Scientist: This site on DNA topoisomerase III from Bacillota is mostly loops, with glycines and cysteines set among charged side chains. How does an antibody Fv grip a surface offering so little greasy bulk?

The target sequence is: MFQTERVVIGKCPRCGESVYEGKKNYYCGNRACQFVMWKNDRFFEERGKAFTPKIAAALLKDGKAKVKGLRSMKTGKTYDGTVLLADTGGKYVNYRVEQRGKN

The starting Fv is: VH: EVQLVESGGGLVQPGGSLRLSCAASGFTSSIKFMHWVRQAPGKGLEWVASIFLNTGRSSYADSVKGRFTISADTSKNTAYLQMNSLRAEDTAVYYCARLGYDSGFTILGFAYWGQGTLVTVSS VL: DIQMTQSPSSLSASVGDRVTITCRASQSIYNELAWYQQKPGKAPKLLIYSASTLQSGVPSRFSGSRSGTDFTLTISSLQPEDFATYYCQQFDTLPLTFGQGTKVEIK

A model of the two together, with the target as the first chain:
């Protein structure tokens, strides 16, 4: 049995419909939703990390992903961290690294 | 006409509970993202919580985590804020708010606000 | 968390004056900033989103601009109905955060 051309990587956190892997992004199939995660997003590029389908799927499933080899923007050294999905509802989906020792 | 109407505010003792409601009407597209924003008397605005109605995915300010629960009933176009273990610093007018839309894009700005409902936490 | 620092906390001005309110973000938020007007006893009203885009129905005397992490709301010719408190807010990440507000009083 052959699958369709589009690869499903998870469920949209905004509307619950399927998220597909595109050439340059991960996008919700519901165009009224307009949820999209760009593979070249500044968060991952600034930290020297490829935004792979595995990371995207974890973010969609769990709202977070354990990610190895992030580059610190302050020191330039690599570290492992938990990346959180920080969706403010706009055109671009945002991300943050889970903080330690914050009040 | 687009309307957001809050209800459920009142006077409550510290440690008590209240449930706020935000009823939405007049939206032609599905309600996707609802927010609670509060304002203490004479103070500024503070984001409290958000929910995506279709999935129930929610987020909270650190000041309310573990005490407040945001929820929704999509069949009634209503969001709720269950507030437990209330403290004096939770005294505020509570607004519900929704992002606007421009040519099919979600704008990053609260274009729709309710009138607010007052919660007073005092002995 | 991203802190939004507004200045001044208050100002008094005459009808016709040019009024400038500034907001500084503690880190880059790109253009993901909104400005609100709030009158006593009322909910906030969206004036500007995306740092410089005027919301529908807002008079053209209002404008917004960005220089790095510094954002400015300008009222080119203050009118009596512009007496209010103004807030900036960032939409770059969670938690969403507001400036502390600027109260504009008409002389």
């Amino acid at each position: 049995m052959f699958q369709t051309e589009r690869v499903v990587i998870g469920k949209c956190p905004r509307c619950g419909e399927s998220v597909y892997e595109g050439k340059k992004n991960y996008y919700c199939g519901n165009r009224a939703c307009q949820f999209v995660m760009w593979k070249n997003d500044r968060f991952f590029e600034e930290r020297g990390k490829a935004f792979t389908p595995k990371i995207a799927a974890a973010l969609l499933k769990d709202g977070k992903a354990k990610v190895k080899g992030l580059r610190s923007m302050k020191t330039g050294k690599t570290y492992d961290g938990t990346v959180l999905l920080a969706d403010t509802g706009g055109k671009y989906v945002n991300y943050r690294v889970e903080q330690r020792g914050k009040n | 006409e687009v309307q957001l109407v809050e209800s459920g505010g009142g006077l409550v003792q510290p440690g008590g509970s209240l449930r706020l409601s935000c009823a939405a009407s007049g939206f032609t597209s599905s309600i996707k993202f609802m927010h609670w924003v509060r304002q203490a008397p004479g103070k500024g605005l503070e984001w409290v919580a958000s929910i995506f109605l279709n999935t129930g995915r929610s987020s909270y300010a650190d000041s309310v985590k573990g005490r407040f629960t945001i929820s929704a009933d999509t069949s009634k176009n209503t969001a709720y804020l269950q507030m437990n273990s209330l403290r004096a610093e939770d005294t505020a007018v509570y607004y519900c708010a929704r992002l606007g839309y421009d040519s099919g894009f979600t704008i990053l700005g609260f274009a729709y606000w309710g009138q607010g409902t007052l919660v007073t936490v005092s002995s | 968390d991203i802190q939004m620092t507004q200045s001044p906390s208050s100002l008094s001005a005459s009808v016709g004056d040019r009024v400038t309110i500034t907001c500084r973000a503690s880190q880059s938020i790109y253009n993901e900033l909104a400005w609100y007007q709030q009158k006593p006893g009322k909910a906030p009203k969206l004036l500007i989103y995306s740092a410089s885009t005027l919301q529908s129905g807002v008079p053209s005397r209002f404008s917004g601009s960005r220089s790095g992490t510094d954002f400015t709301l300008t009222i080119s010719s203050l009118q009596p109905e512009d007496f209010a408190t103004y807030y900036c807010q960032q939409f770059d990440t969670l938690p969403l955060t507001f400036g502390q507000g600027t109260k504009v009083e008409i002389k």

Colleague: Structures and binding changes alike come from a computational model, so none is measured. HC and LC denote the antibody's heavy and light chains, and numbering runs sequentially along each chain.

Scientist: In CDR-H2, HC F52 rests on target R14 and D87, while HC T55 touches P13 and C15 and hydrogen-bonds to the P13 backbone. If I introduce HC F52V+T55A, does predicted binding go down?

Colleague: Yes, it drops, and the model finds no dependable pose. Shrinking a ring and removing a hydroxyl could each cost contact, but this step cannot separate them.

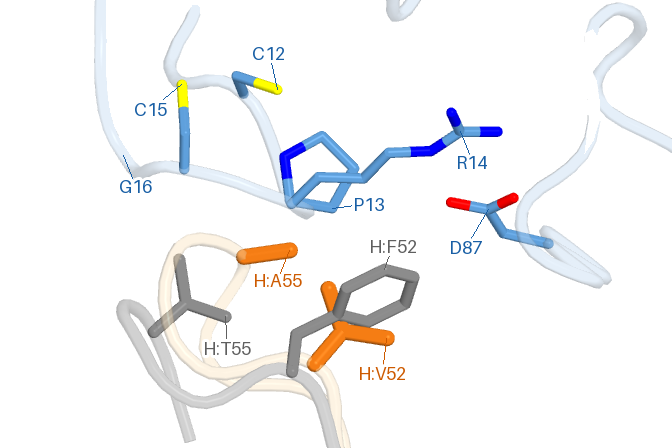
HC F52V+T55A is overlaid on the earlier pose near target P13, R14, C15 and D87, with old side chains gray, new ones orange and target residues blue. In every panel, a dashed line is a polar contact in that particular model; the discussion ignores those that don't recur across predictions.

Scientist: LC Y30, in CDR-L1, lies against target R42 and hydrogen-bonds to it. Is it correct that LC Y30W is predicted to outperform the starting design?

Colleague: Incorrect; it underperforms, with no clear placement. Tryptophan is larger and lacks the hydroxyl that can accept a hydrogen bond from arginine, which may explain it.

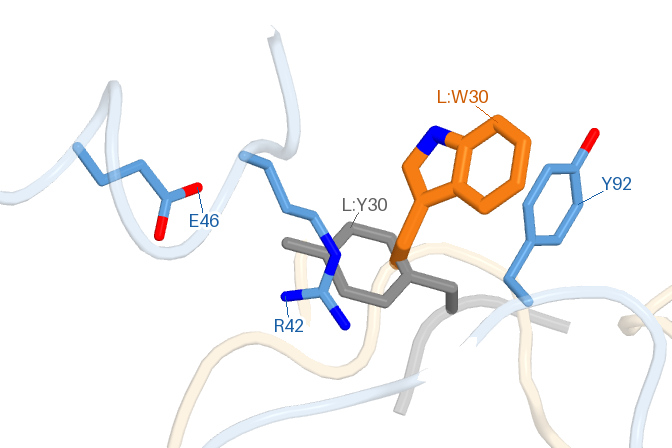
LC Y30W is shown with target R42, E46 and Y92.

Scientist: HC G104, in CDR-H3, only grazes target Q34. After HC G104L, does the modelled binder attach better?

Colleague: Yes, far better, and this becomes the working design. The leucine merely brushes target K91, so the changes lie elsewhere. HC S30 gains a hydrogen bond to the target's A32 backbone, LC L94 gains one to the R96 backbone, and HC Y101 settles on G89. HC N54 leaves target C15, and LC L96 leaves T88. Replacing a flexible glycine may steady the loop in a useful shape.

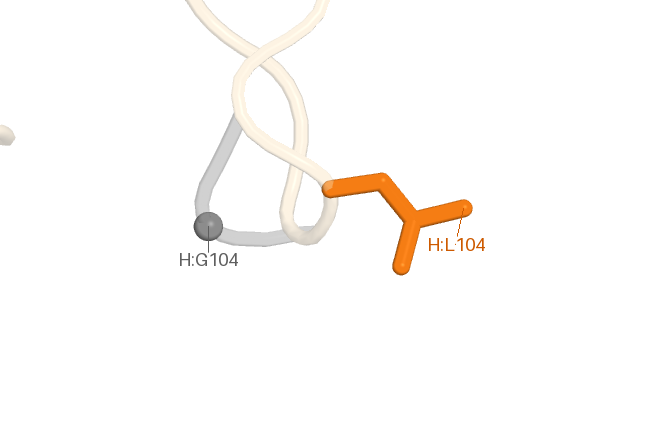
HC G104L is shown with the old binder overlaid on the new pose and no target residue close enough to draw.

Scientist: LC L94, in CDR-L3, has that backbone bond and nestles against target A86 and T88. Does LC L94I push predicted affinity up or down?

Colleague: Down, sharply, and the pose becomes uncertain. Isoleucine is similarly greasy but branches next to the backbone, so this spot probably selects for leucine's shape.

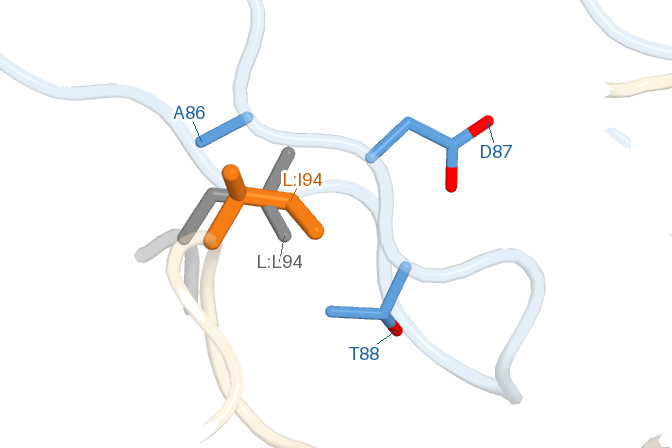
LC L94I is shown with target A86, D87 and T88.

Scientist: HC R57, in CDR-H2, lies on target P13 and hydrogen-bonds to the L60 backbone. How does HC R57A change affinity?

Colleague: The prediction is much lower, with no reliable arrangement. Alanine presumably can neither cover the proline nor reach that backbone.

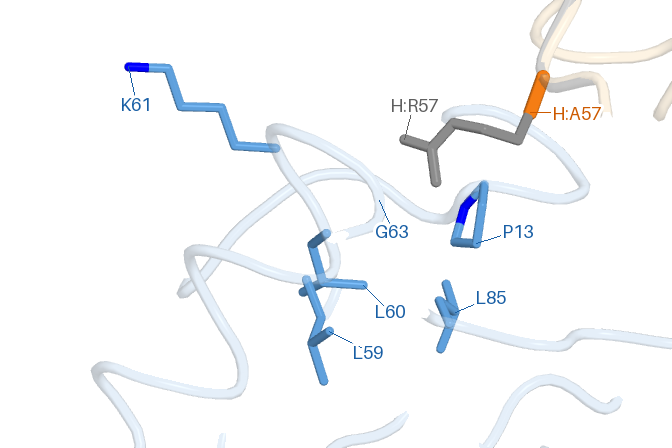
HC R57A is overlaid on the earlier pose near target P13, L59, L60 and K61.

Scientist: HC T106, in CDR-H3, has no lasting target contact, whereas LC L94 meets A86, T88 and R96. With HC T106D + LC L94F, does modelled binding fall?

Colleague: Yes, steeply, and the complex is poorly defined. A rigid ring may misfit the leucine's spot, but the new charge could also be responsible.

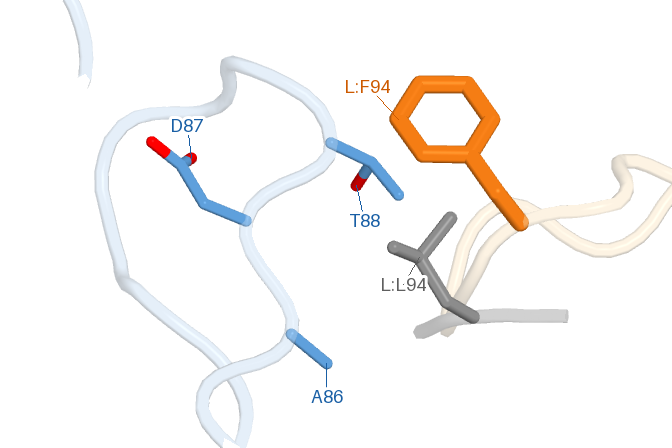
LC L94F is shown with target A86, D87 and T88.

Scientist: HC F52 now touches target R14, D87 and G89, and LC T93 skims A86, T88 and N94. Is HC F52Y + LC T93H predicted to beat the working design?

Colleague: No, it falls far short. The tyrosine hydrogen-bonds to target R14 and D87 but loses G89, the histidine skims T88 and N94, and LC L94 loses its bond to R96. New hydrogen bonds may not repay the cost of shedding water or shifting the fit, though neither mutation is isolated here.

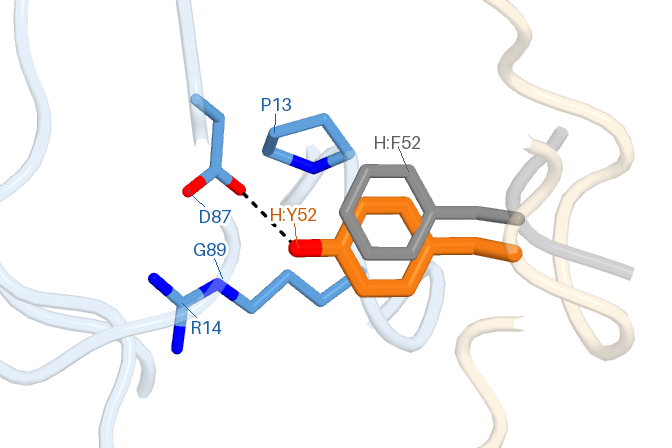
HC F52Y is shown with target P13, R14, D87 and G89.

Scientist: HC S103, in CDR-H3, makes no consistent contact. Is attachment expected to improve after HC S103Y?

Colleague: No, it is much weaker. The tyrosine finds no steady partner either. LC L96 regains target T88, but HC Y101 stops packing on G89 and LC L94 loses its R96 bond. The added bulk may shift the loop and disturb contacts farther away.

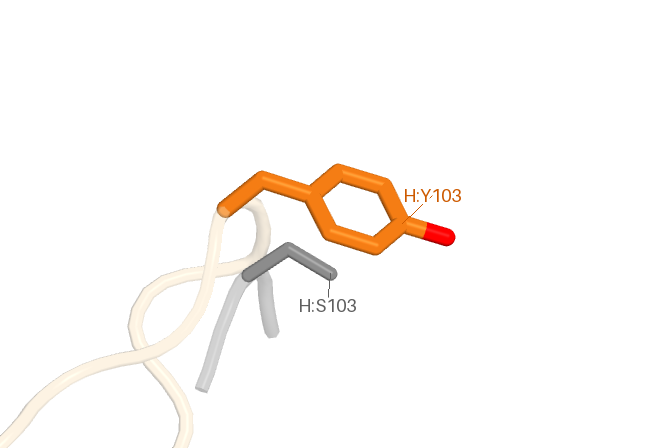
HC S103Y is shown with no target residue near enough to draw.

Scientist: Returning to HC T106, which has no regular partner on the target, which way does HC T106L move computed affinity?

Colleague: Far down, leaving no trustworthy pose. Contacts don't explain it. Since both replacements appear in weaker designs, threonine may support the loop's shape.

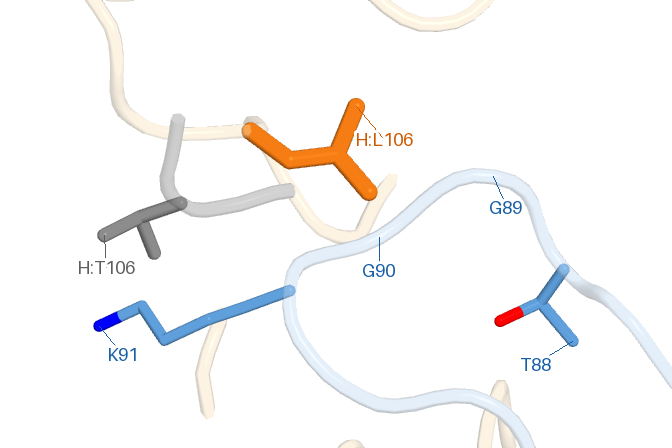
HC T106L is overlaid on the earlier pose near target T88, G89, G90 and K91.

Scientist: What does HC F52V alone do to affinity, given the ring's contacts with target R14, D87 and G89?

Colleague: It is predicted to lower it greatly. Valine keeps only R14, while HC F33 loses target T88 and LC L94 loses A86. LC T93 picks up target R96, and HC K65 moves away from that like charge, without rescuing the design. The ring seems to bridge two target loops that valine cannot span.

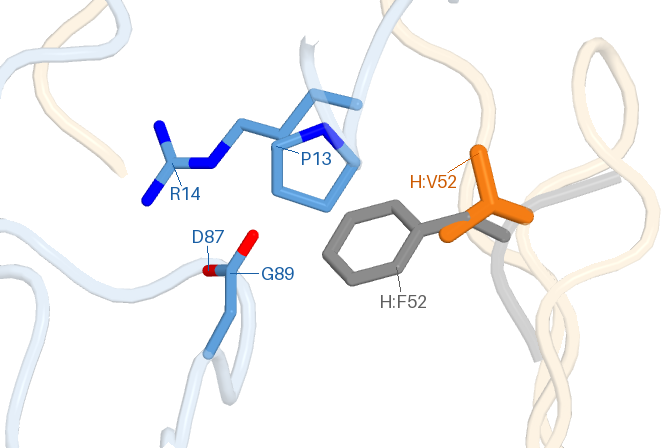
HC F52V is shown with target P13, R14, D87 and G89.

Scientist: That same ring lies by the positive target R14 and negative D87. If I introduce HC F52D, does predicted binding go down?

Colleague: Yes, heavily, and no convincing pose emerges. Aspartate might pair with R14, but it probably repels D87 and gives up the broad flat surface.

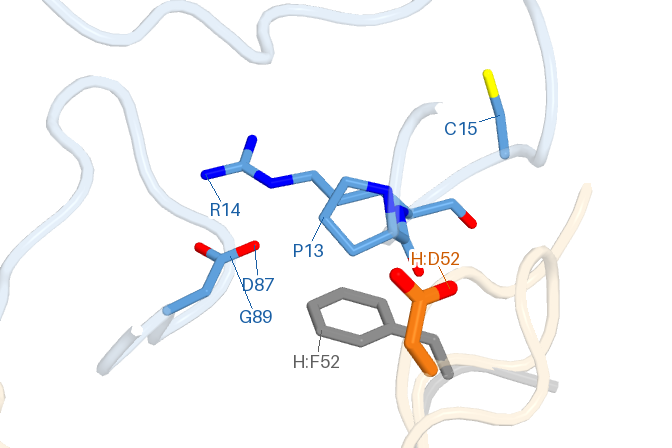
HC F52D is overlaid on the earlier pose near target R14, D87 and G89.

Scientist: HC F105, in CDR-H3, leans on target Q34, and LC L94 still meets A86, T88 and R96. Does HC F105Y + LC L94I outperform the working design in the model?

Colleague: No, it badly underperforms, and its placement is unresolved. LC L94I was already costly alone, so this says little about the tyrosine.

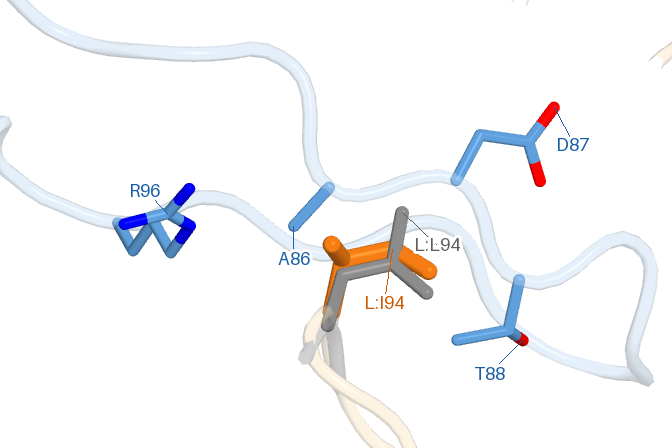
LC L94I is shown with target A86, D87, T88 and R96.

Scientist: HC F52 spans target R14, D87 and G89, and HC L104 just reaches K91. After HC F52S+L104E, should the binder attach better?

Colleague: No, the model has it attaching far less well, without a settled pose. Losing the ring could be enough, so whether glutamate suits the nearby lysine stays open.

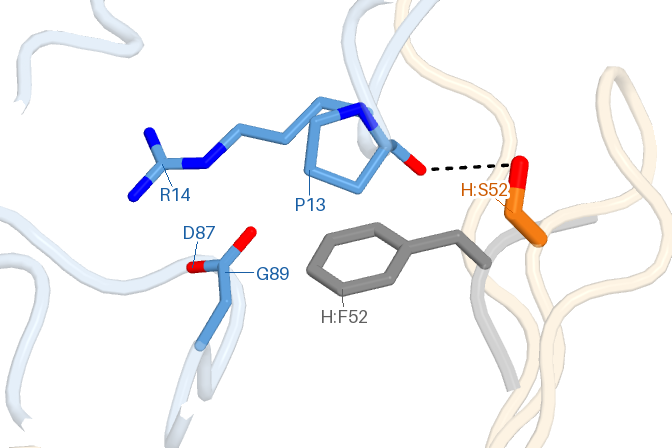
HC F52S is shown with target P13, R14, D87 and G89.

Scientist: HC Y101 rests on target G89 and hydrogen-bonds to its backbone, and HC F105 touches Q34. Does HC Y101F+F105L send predicted affinity up or down?

Colleague: Up, and both mutations enter the working design. HC F101 keeps the G89 contact without the hydrogen bond. HC L105 retains target Q34, adds G90 and K91, and makes a backbone-to-backbone hydrogen bond with K91. The smaller leucine may let the main chains approach, but the credit belongs to the pair.

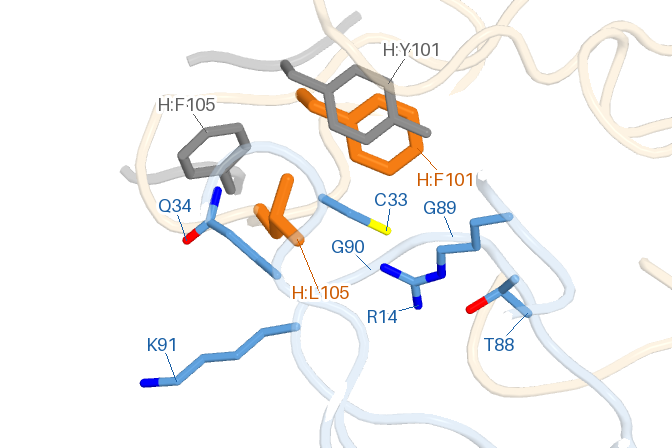
HC Y101F+F105L is shown with target Q34, G89, G90 and K91.

Scientist: The backbone of LC D92 hydrogen-bonds to target N94, and LC L94 keeps its hold on A86, T88 and R96. How does LC D92Q+L94R change affinity?

Colleague: It probably lowers it a great deal, and the predicted pose is unreliable. The pair removes a negative charge and adds a positive one near target R96, while giving up leucine's fit. Either mutation could be responsible.

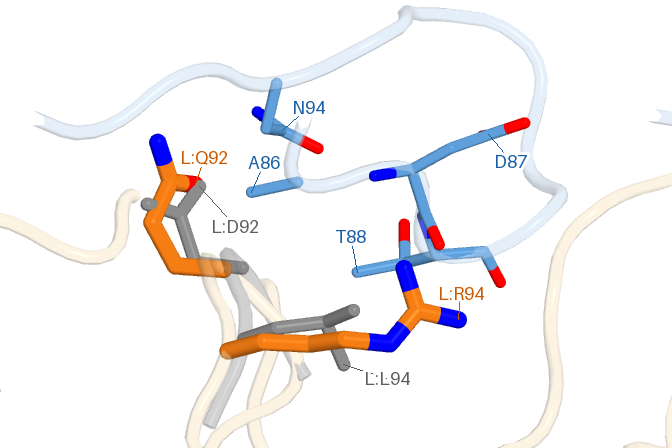
LC D92Q+L94R is overlaid on the earlier pose near target A86, D87, T88 and N94.

Scientist: HC F33, in CDR-H1, covers target T88 and G89. With HC F33Q, does computed binding go down?

Colleague: No, it goes up, and the working design takes the glutamine. It hydrogen-bonds to the target's T88 backbone, and LC L94 gains contact with D87. HC S30 loses its bond to target A32, and HC I107 leaves T88. An exposed loop backbone plausibly suits a slim amide better than a ring with no polar groups.

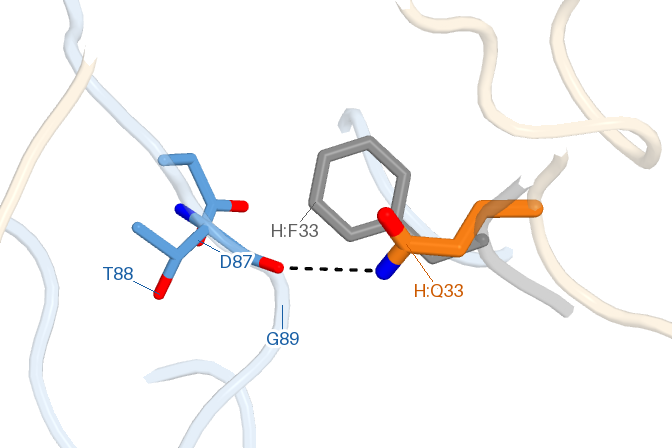
HC F33Q is shown with target D87, T88 and G89.

Scientist: HC F101 now lies across target G89 and G90. Is it correct that HC F101W is predicted to outperform the working design?

Colleague: Incorrect; it is far weaker. Tryptophan holds no steady contact, and HC L105 loses target Q34, G90 and the K91 backbone bond. HC K32 gains a bond to the target's A32 backbone, HC N54 reaches C15 and HC L108 reaches G90, apparently without compensating. Tyrosine and phenylalanine both fit here, so the double ring is probably too large.

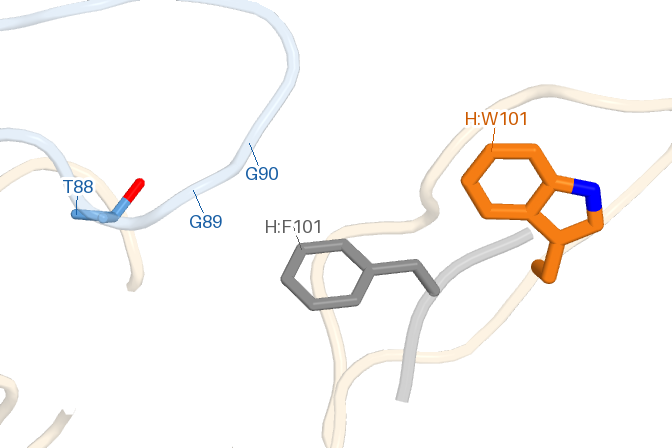
HC F101W is shown with target T88, G89 and G90.

Scientist: Which design comes out best overall?

Colleague: The one carrying HC F33Q+Y101F+G104L+F105L, with LC unchanged. It is predicted to bind far better than the start, through a confidently modelled interface.

Its sequence is: VH: EVQLVESGGGLVQPGGSLRLSCAASGFTSSIKQMHWVRQAPGKGLEWVASIFLNTGRSSYADSVKGRFTISADTSKNTAYLQMNSLRAEDTAVYYCARLGFDSLLTILGFAYWGQGTLVTVSS VL: DIQMTQSPSSLSASVGDRVTITCRASQSIYNELAWYQQKPGKAPKLLIYSASTLQSGVPSRFSGSRSGTDFTLTISSLQPEDFATYYCQQFDTLPLTFGQGTKVEIK

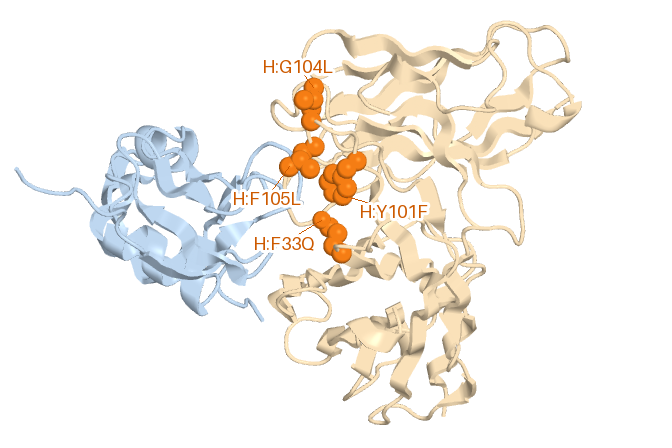
The final complex shows the target in pale blue, the binder in pale orange and the side chains that differ from the start as orange spheres.

Scientist: So what does this target want from a binder?

Colleague: The predictions favor a close fit around target A86 through K91, with hydrogen bonds to exposed backbone. That means an amide at HC 33 for T88, a single ring at HC 101 over the glycines, and leucine at LC 94. Leucine is also favored at HC 104, probably for loop shape, and at HC 105, though that one is supported only alongside HC F101.

On the target's neighboring loop, they favor phenylalanine at HC 52 against R14 and arginine at HC 57 running past P13 to the L60 backbone, with HC T55 adding a backbone bond. In the final model, HC D62 and LC D1 also form salt bridges with target R96, although no step tests them.

The predictions argue against shrinking or charging HC 52, shortening HC 57, replacing LC L94, or putting tryptophan at HC 101 or LC 30. They also discourage added bulk at HC 103 and 106, where even residues without steady target contacts appear to matter.